Client: What surface does this nanobody cover on its target, an acylphosphatase-like domain-containing protein from Parabasalia?

Target: MSATAYFTFHGHVQYAMFRQTIMRGAIKRGIEAGATNCTDDKNKVIATFRGDRAKIDDLVKTIGSGEVLNSWKAQVTSYEENKEGKAIEEHEVTNQNVDTIKWPGEVEIYIC

Starting nanobody: EVQLVESGGGLVQAGGSLRLSCVASGIDAYLDMMAWYRQPPGNERDWVATIAEDMTKYADSVKGRFTVSRDNAKNTLYLQMNSLEPEDTATYYCWDENPLIWGQGTLVTVSS

Co-folded model of the target and the binder:
């Protein structure tokens, strides 16, 4: 059964290829995702996931593990689930555009 | 309002050097990650170099020849370009991730 879930991630999550890292994790699990940098807080990203709830939970637990996520040292210090959020199509980065964005550097992603 | 203004472009012979500047004004932003991109005539805008806190990254085509740096006291991003080749001819753009903004560009022409 498909679910839609909204999260806020806190930590070293802007300027660290974090949104791309989330999208790669989502693609691998066959779930849809979108993520947007919060302009009012450089340590905050909002995200929306849609797909199998168990796969969403697995990805979020992995992202929020406290481990360094990629070669740009992205790292989540806390996260929470929200009651509402943006539709995936309203996010800056999504499964659909992640491969077309001219990212400002290459990234090695450490999570599966 | 934040604005990025590039300067320092011009005509230079192959093998020469040029230093580009990008002044950020209207700062209530962080300037934690800034980058240079370039758009050769008739081509897509491509990433050149990124500076993020204490990390620098370069596209393979410019590695060893270009150096990105910044002076935070002056809110200025620099691109030192050495050993220029005709293939470096492009409009060079300064970029900031958050706020997500581009400069207007400065033209660099490298003649043989």
């Amino acid at each position: 059964m498909s679910a839609t879930a909204y999260f806020t991630f806190h930590g070293h999550v802007q300027y660290a290829m974090f949104r791309q890292t989330i999208m790669r994790g989502a693609i691998k699990r066959g779930i849809e995702a979108g993520a947007t940098n919060c302009t009012d807080d450089k340590n905050k990203v909002i995200a929306t996931f849609r797909g199998d709830r168990a796969k969403i939970d697995d990805l979020v637990k992995t992202i929020g593990s406290g481990e360094v996520l990629n070669s740009w040292k992205a790292q989540v210090t806390s996260y929470e689930e929200n009651k509402e959020g943006k539709a995936i199509e309203e996010h800056e980065v999504t499964n659909q555009n992640v491969d077309t964005i001219k990212w400002p550097g290459e990234v090695e992603i450490y999570i599966c | 309002e934040v604005q990025l203004v590039e300067s320092g472009g011009g005509l230079v012979q192959a093998g020469g050097s040029l230093r580009l500047s990008c002044v950020a004004s209207g700062i209530d932003a962080y300037l934690d990650m800034m980058a240079w991109y370039r758009q050769p005539p008739g081509n897509e805008r491509d990433w050149v170099a990124t500076i993020a806190e204490d990390m620098t990254k370069y596209a393979d085509s410019v590695k060893g020849r270009f150096t990105v740096s910044r002076d935070n006291a002056k809110n200025t991003l620099y691109l030192q370009m050495n050993s220029l080749e005709p293939e470096d001819t492009a409009t060079y753009y300064c970029w900031d991730e958050n706020p997500l903004i581009w400069g207007q560009g400065t033209l660099v022409t490298v003649s043989s």

Consultant: Mostly loops, presenting the target's Y15, W72 and P104, with charged R19, K42 and K102 around them. Numbering is sequential along each chain, not an antibody scheme. All structures and binding outcomes here are predictions from modeled interfaces, not measurements.

Client: Is binding better after Y30W/K57F/E97T, one mutation in each CDR?

Consultant: No, it's predicted to be far worse. The original residues meet the target's K42, W72 and R19 respectively, the last through a salt bridge. The variant has no reliable placement, so blame can't be assigned.

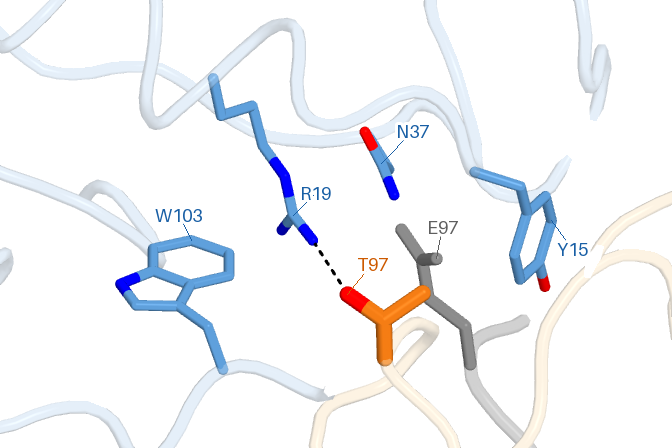
E97T near target Y15, R19 and N37, with the old side chain gray, the new orange and target residues blue. These views use one predicted model apiece and draw its polar contacts as dashes; some don't hold up in repeat predictions, and the text doesn't count them.

Client: Is N98G, in CDR3, tolerated without loss of affinity?

Consultant: Yes, and predicted affinity even rises sharply. Asparagine hydrogen-bonds to target Q14 and Y15; glycine instead bonds through its backbone to target R19. Losing the side chain plausibly lets the nanobody settle into its new, shifted pose. This becomes the best design so far.

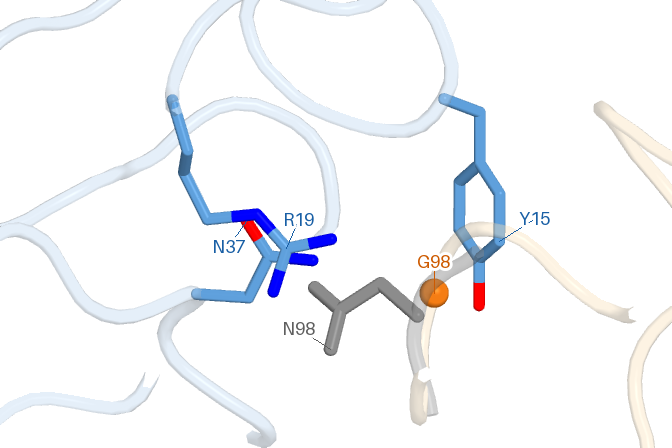
N98G near target Y15, R19 and N37, with the old binder overlaid on the new pose.

Client: What affinity change is expected from adding L31Y/D32N in CDR1?

Consultant: A large decrease. Y31 newly reaches target K42 and N32 adds a hydrogen bond to target Y15, though binder Y30 loses Y15. These contacts don't readily explain the drop.

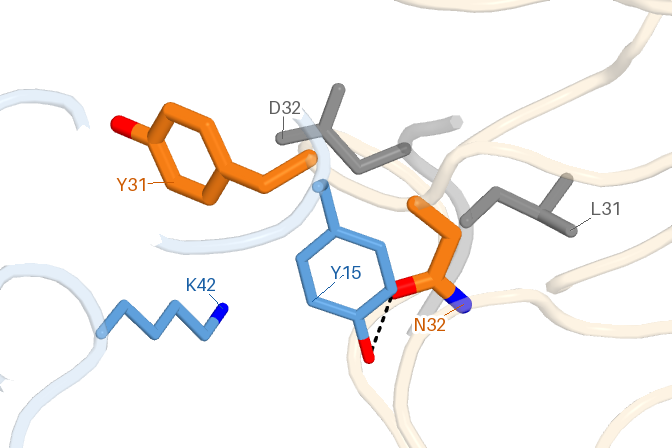
L31Y/D32N beside target Y15 and K42.

Client: Is T50W/T56V/L100Q harmful or helpful?

Consultant: Very harmful, the predictions suggest, with no dependable pose. In CDR2, T50 rests against target W72, while T56 has no lasting contact; CDR3's L100 meets target W103. Crowding at 50 or polarity at 100 could be responsible.

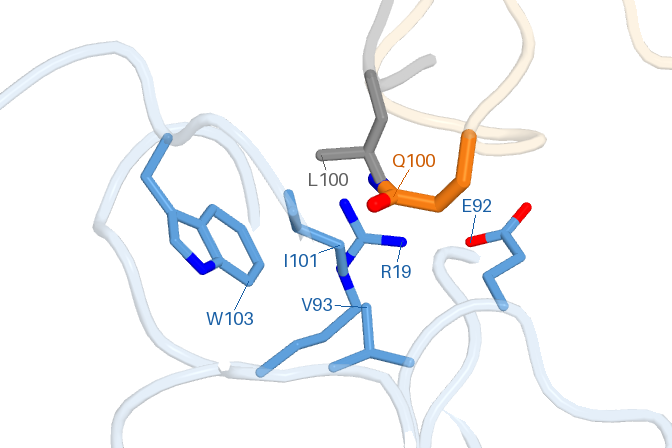
L100Q near target R19, I101 and W103.

Client: Does Y30Q/T50W/E53T bind better?

Consultant: No, predicted binding is much worse, again without a credible pose. Y30 had covered target Y15 and K42, while E53 only grazed target H12. The recurring T50W is suspect, but never appears alone.

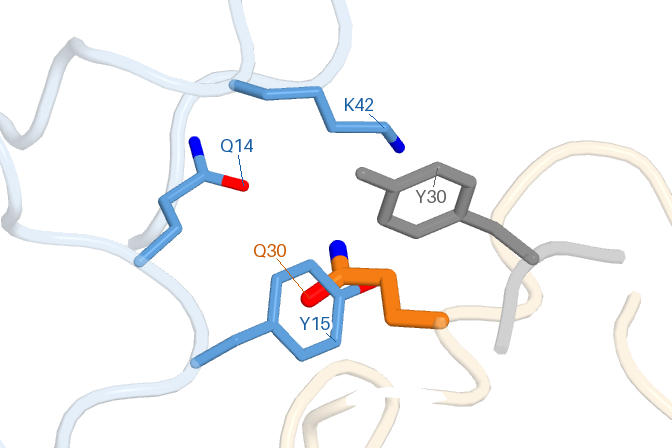
Y30Q near target Y15 and K42, with the variant overlaid on the earlier pose.

Client: Is Y30E/D32I/A35V, all in CDR1, tolerated?

Consultant: Yes, and predicted affinity improves. E30 trades aromatic contact for a salt bridge with target K42. I32 replaces a charge beside target Y15 with hydrocarbon, and V35 reaches target P104, which alanine didn't. All look complementary, and they carry forward together in the best design so far.

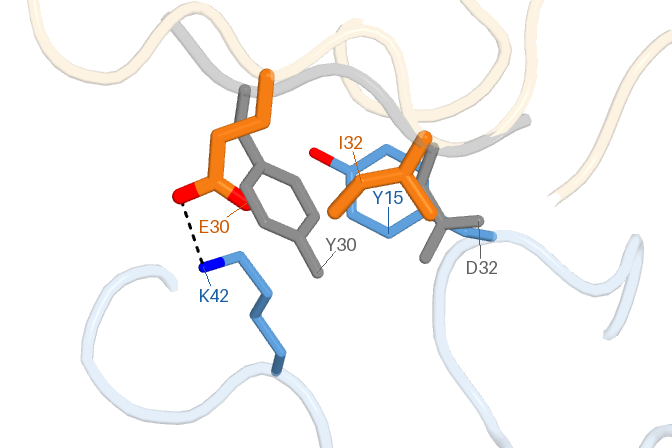
Y30E and D32I against target Y15 and K42.

Client: What is the expected affinity change with M33G/A52V?

Consultant: An increase, making this the best design so far. Methionine lay against target Y15, A16, M17 and W72; glycine scarcely touches the target. CDR2's V52 keeps alanine's contact with W72, and binder V35 and W95 now reach W72 and M17 respectively. The vacated space may let neighbors fit better, though neither mutation is isolated.

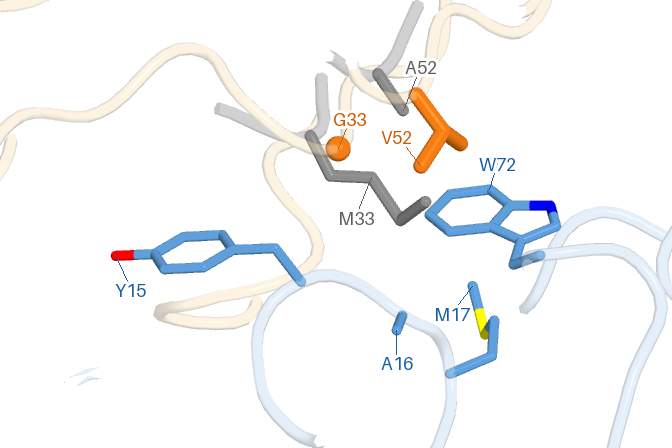
M33G/A52V near target Y15, M17 and W72.

Client: Does L100W harm or help?

Consultant: It harms predicted binding greatly. Leucine sits against target R19 and W103; tryptophan meets Q20, V93 and I101 instead. Binder V35 loses target W72 and T50 loses target E106, so the larger ring seemingly disturbs the fit elsewhere.

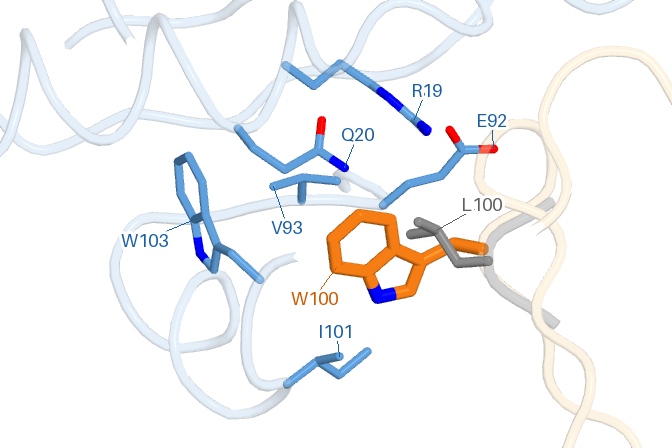
L100W among target R19, Q20, V93, I101 and W103.

Client: Is binding better after W95Q/G98M in CDR3?

Consultant: No, it's predicted to be far weaker, with no trustworthy pose. Glutamine replaces a ring spanning target M17, W103 and P104, and methionine adds bulk where glycine's backbone meets target R19. Either could hurt.

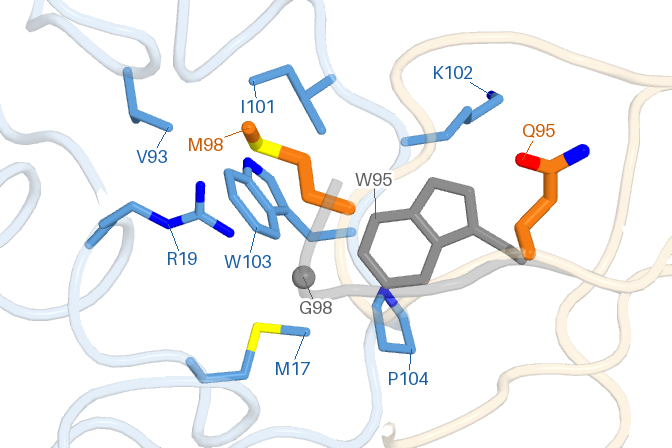
W95Q/G98M near target M17, R19 and W103, with the variant overlaid on the earlier pose.

Client: Is I32G/G33M/G98N tolerated?

Consultant: No, much predicted affinity is lost. G32 gives up most of isoleucine's contact with target Y15. The restored M33 touches target Y15, W72 and P104, and N98 bonds to target Q14, C38 and T39. But the pose shifts and binder V35 loses W72; extra contacts needn't mean a better fit.

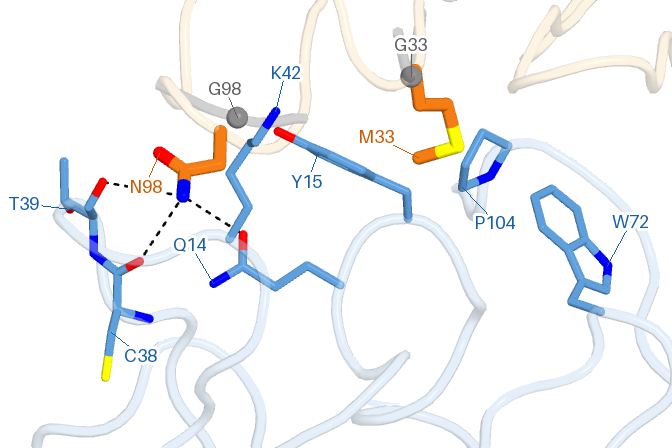
G33M and G98N near target Q14, Y15 and W72, with the old binder overlaid on the new pose.

Client: What affinity change is expected for G33S/V35E?

Consultant: A steep decrease. Both new residues meet target Y15 in a shifted pose, and position 35 abandons target W72 and P104. A carboxylate probably suits that nonpolar patch poorly, though serine may contribute.

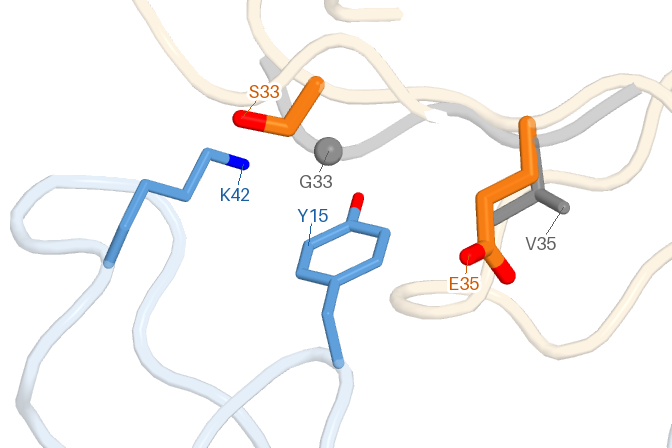
G33S/V35E near target Y15 and K42, with the old binder overlaid on the new pose.

Client: Is V35A alone harmful or helpful?

Consultant: Strongly harmful, by prediction. Alanine loses target W72 and only brushes P104, while binder W47 and T50 lose target E106. Valine's branches apparently fill a space that supports the surrounding interface.

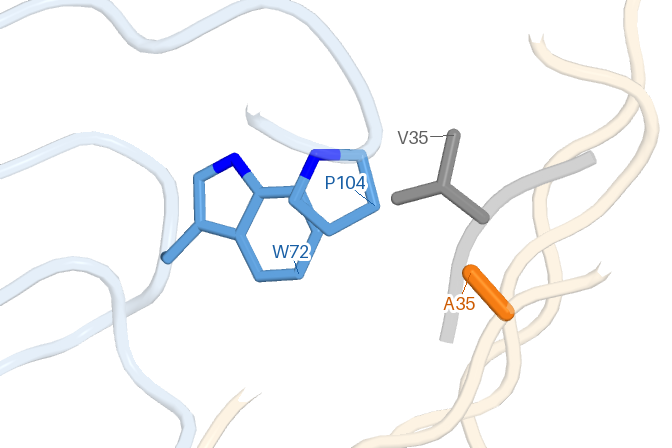
V35A beside target W72 and P104.

Client: Does K57D/G98N improve binding?

Consultant: No, it's predicted to be much worse. Reversing the charge at CDR2's position 57 removes a salt bridge to target E106. N98 exchanges glycine's bond to target R19 for bonds to Q14 and C38, and the pose shifts again.

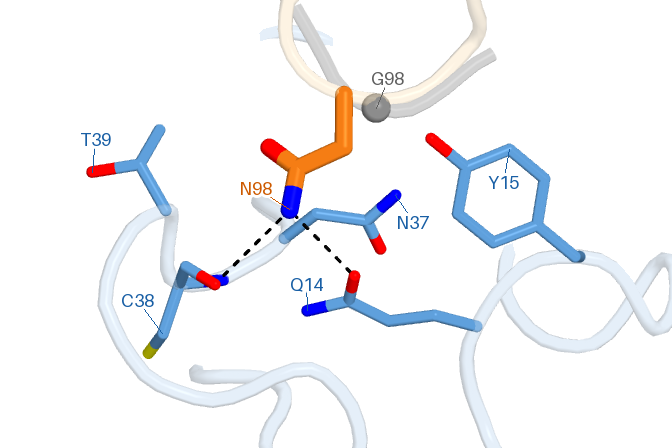
G98N near target Q14, Y15 and C38, with the old binder overlaid on the new pose.

Client: Can G33E/L100S be made without losing affinity?

Consultant: No, the predicted loss is large. Glutamate lies against target Y15, where glycine left room, and serine gives up leucine's contacts with target R19 and W103. The pose moves, and either mutation could be why.

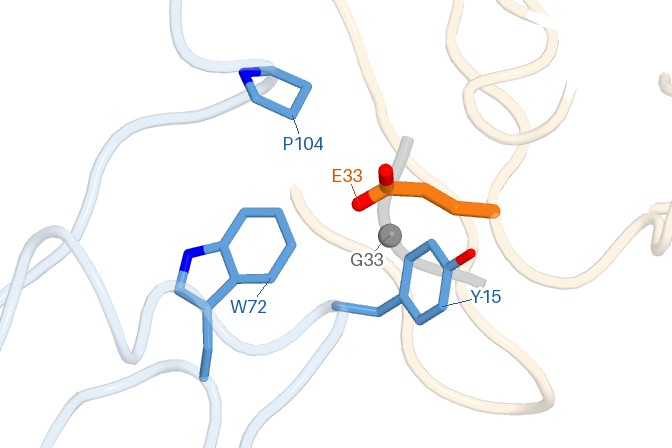
G33E near target Y15, W72 and P104.

Client: What is expected of I32L/G33E/V35A?

Consultant: A large drop in predicted affinity, and no convincing pose. These positions face target Y15, W72 and P104. V35A is costly alone, so this says little about the other mutations.

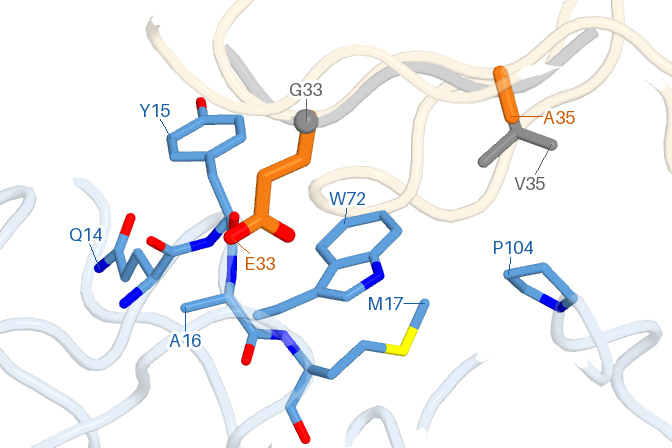
G33E and V35A near target Y15, W72 and P104, with the variant overlaid on the earlier pose.

Client: Is E30L/G33L harmful or helpful?

Consultant: Very harmful, in the predictions. L30 forfeits the salt bridge to target K42. L33 reaches target Y15, W72 and P104, but binder V35 loses W72, suggesting that positions 33 and 35 compete for space.

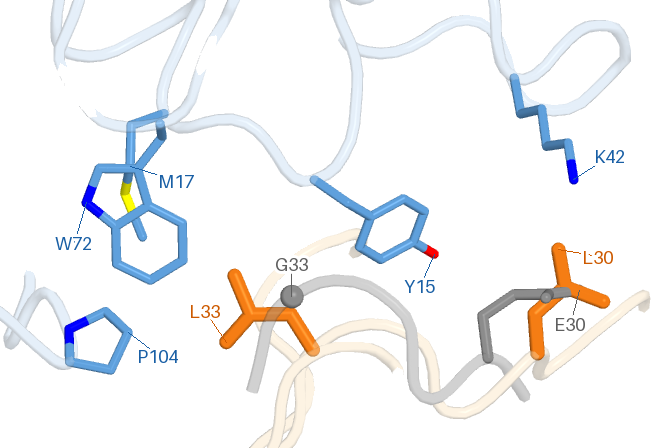
E30L/G33L near target Y15, K42 and W72.

Client: Is binding better with E30Y/G33M/E97L?

Consultant: No, far worse by prediction, and its placement is uncertain. Besides undoing earlier mutations, it removes E97's carboxylate, which hydrogen-bonds to the target backbone at Y15, A16 and M17 and pairs with R19. Leucine can do neither.

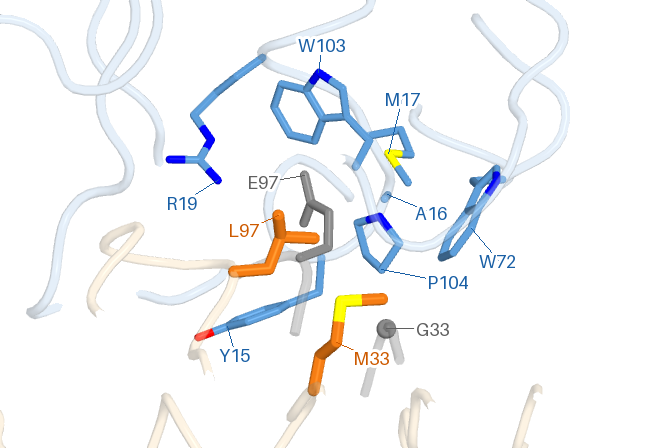
G33M and E97L near target Y15, A16, M17 and R19.

Client: Is V35T tolerated?

Consultant: No, predicted affinity falls sharply. Threonine is shaped like valine, yet loses target W72 and hardly meets P104. Swapping a methyl for a hydroxyl suggests this spot needs nonpolar character as well as size.

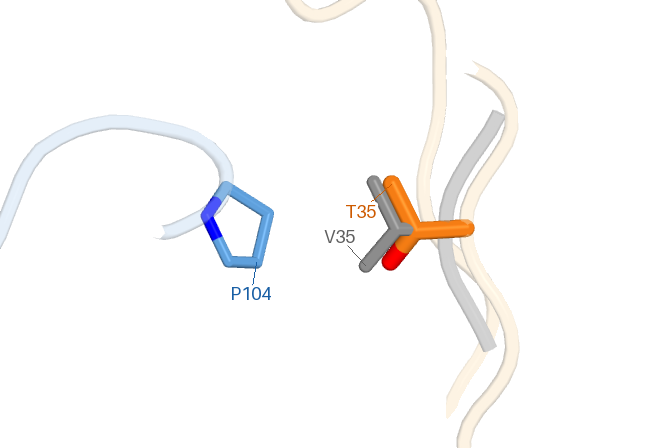
V35T beside target P104, with the old binder overlaid on the new pose.

Client: What is the expected affinity change for D28S/E97Q?

Consultant: A large decrease. CDR1's position 28 is peripheral with either residue. Q97 keeps its backbone bond to target R19 but loses the salt bridge and the bonds to the target's Y15–M17 backbone. The missing charge is the likelier cause, though it isn't isolated.

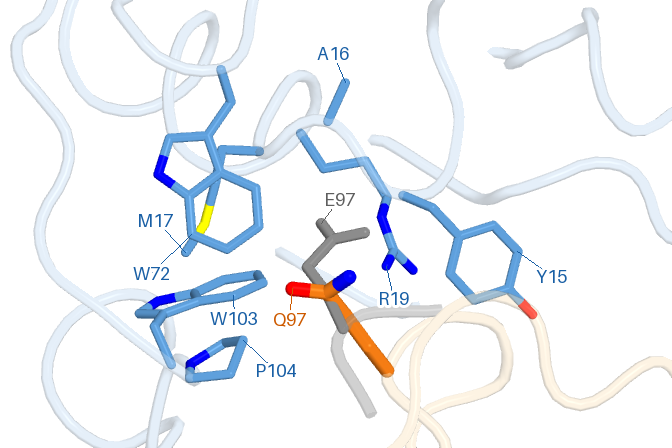
E97Q beside target Y15, A16, M17 and R19.

Client: Which design is best overall?

Consultant: The one carrying Y30E/D32I/M33G/A35V/A52V/N98G, predicted to bind far better than the start, with a confidently modeled interface.

Final nanobody: EVQLVESGGGLVQAGGSLRLSCVASGIDAELIGMVWYRQPPGNERDWVATIVEDMTKYADSVKGRFTVSRDNAKNTLYLQMNSLEPEDTATYYCWDEGPLIWGQGTLVTVSS

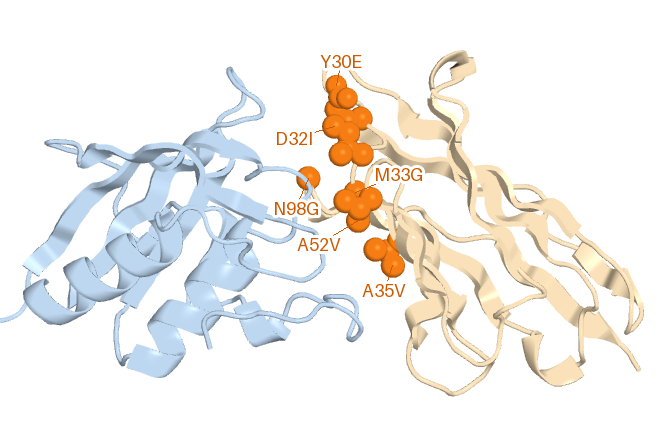
The final complex, target pale blue and binder pale orange, with side chains that differ from the start as orange spheres.

Client: So what does this target want from a binder?

Consultant: The predictions favor a snug nonpolar center: binder V35 against target W72 and P104, I32 against Y15, V52 against W72, W95 across M17 and W103, and L100 against R19 and W103. They favor complementary charges around it, with binder E97 meeting target R19 and the neighboring backbone, E30 meeting K42, K57 meeting E106, and framework E44 meeting K102. Framework Y37 and W47 also cover target P104.

They favor glycine at binder 98 and probably 33, where leaving room seems worth more than added contacts. They disfavor a smaller or polar residue at 35 and tryptophan at 100. From combined mutations only, they also argue against tryptophan at 50 and losing the charge at 97.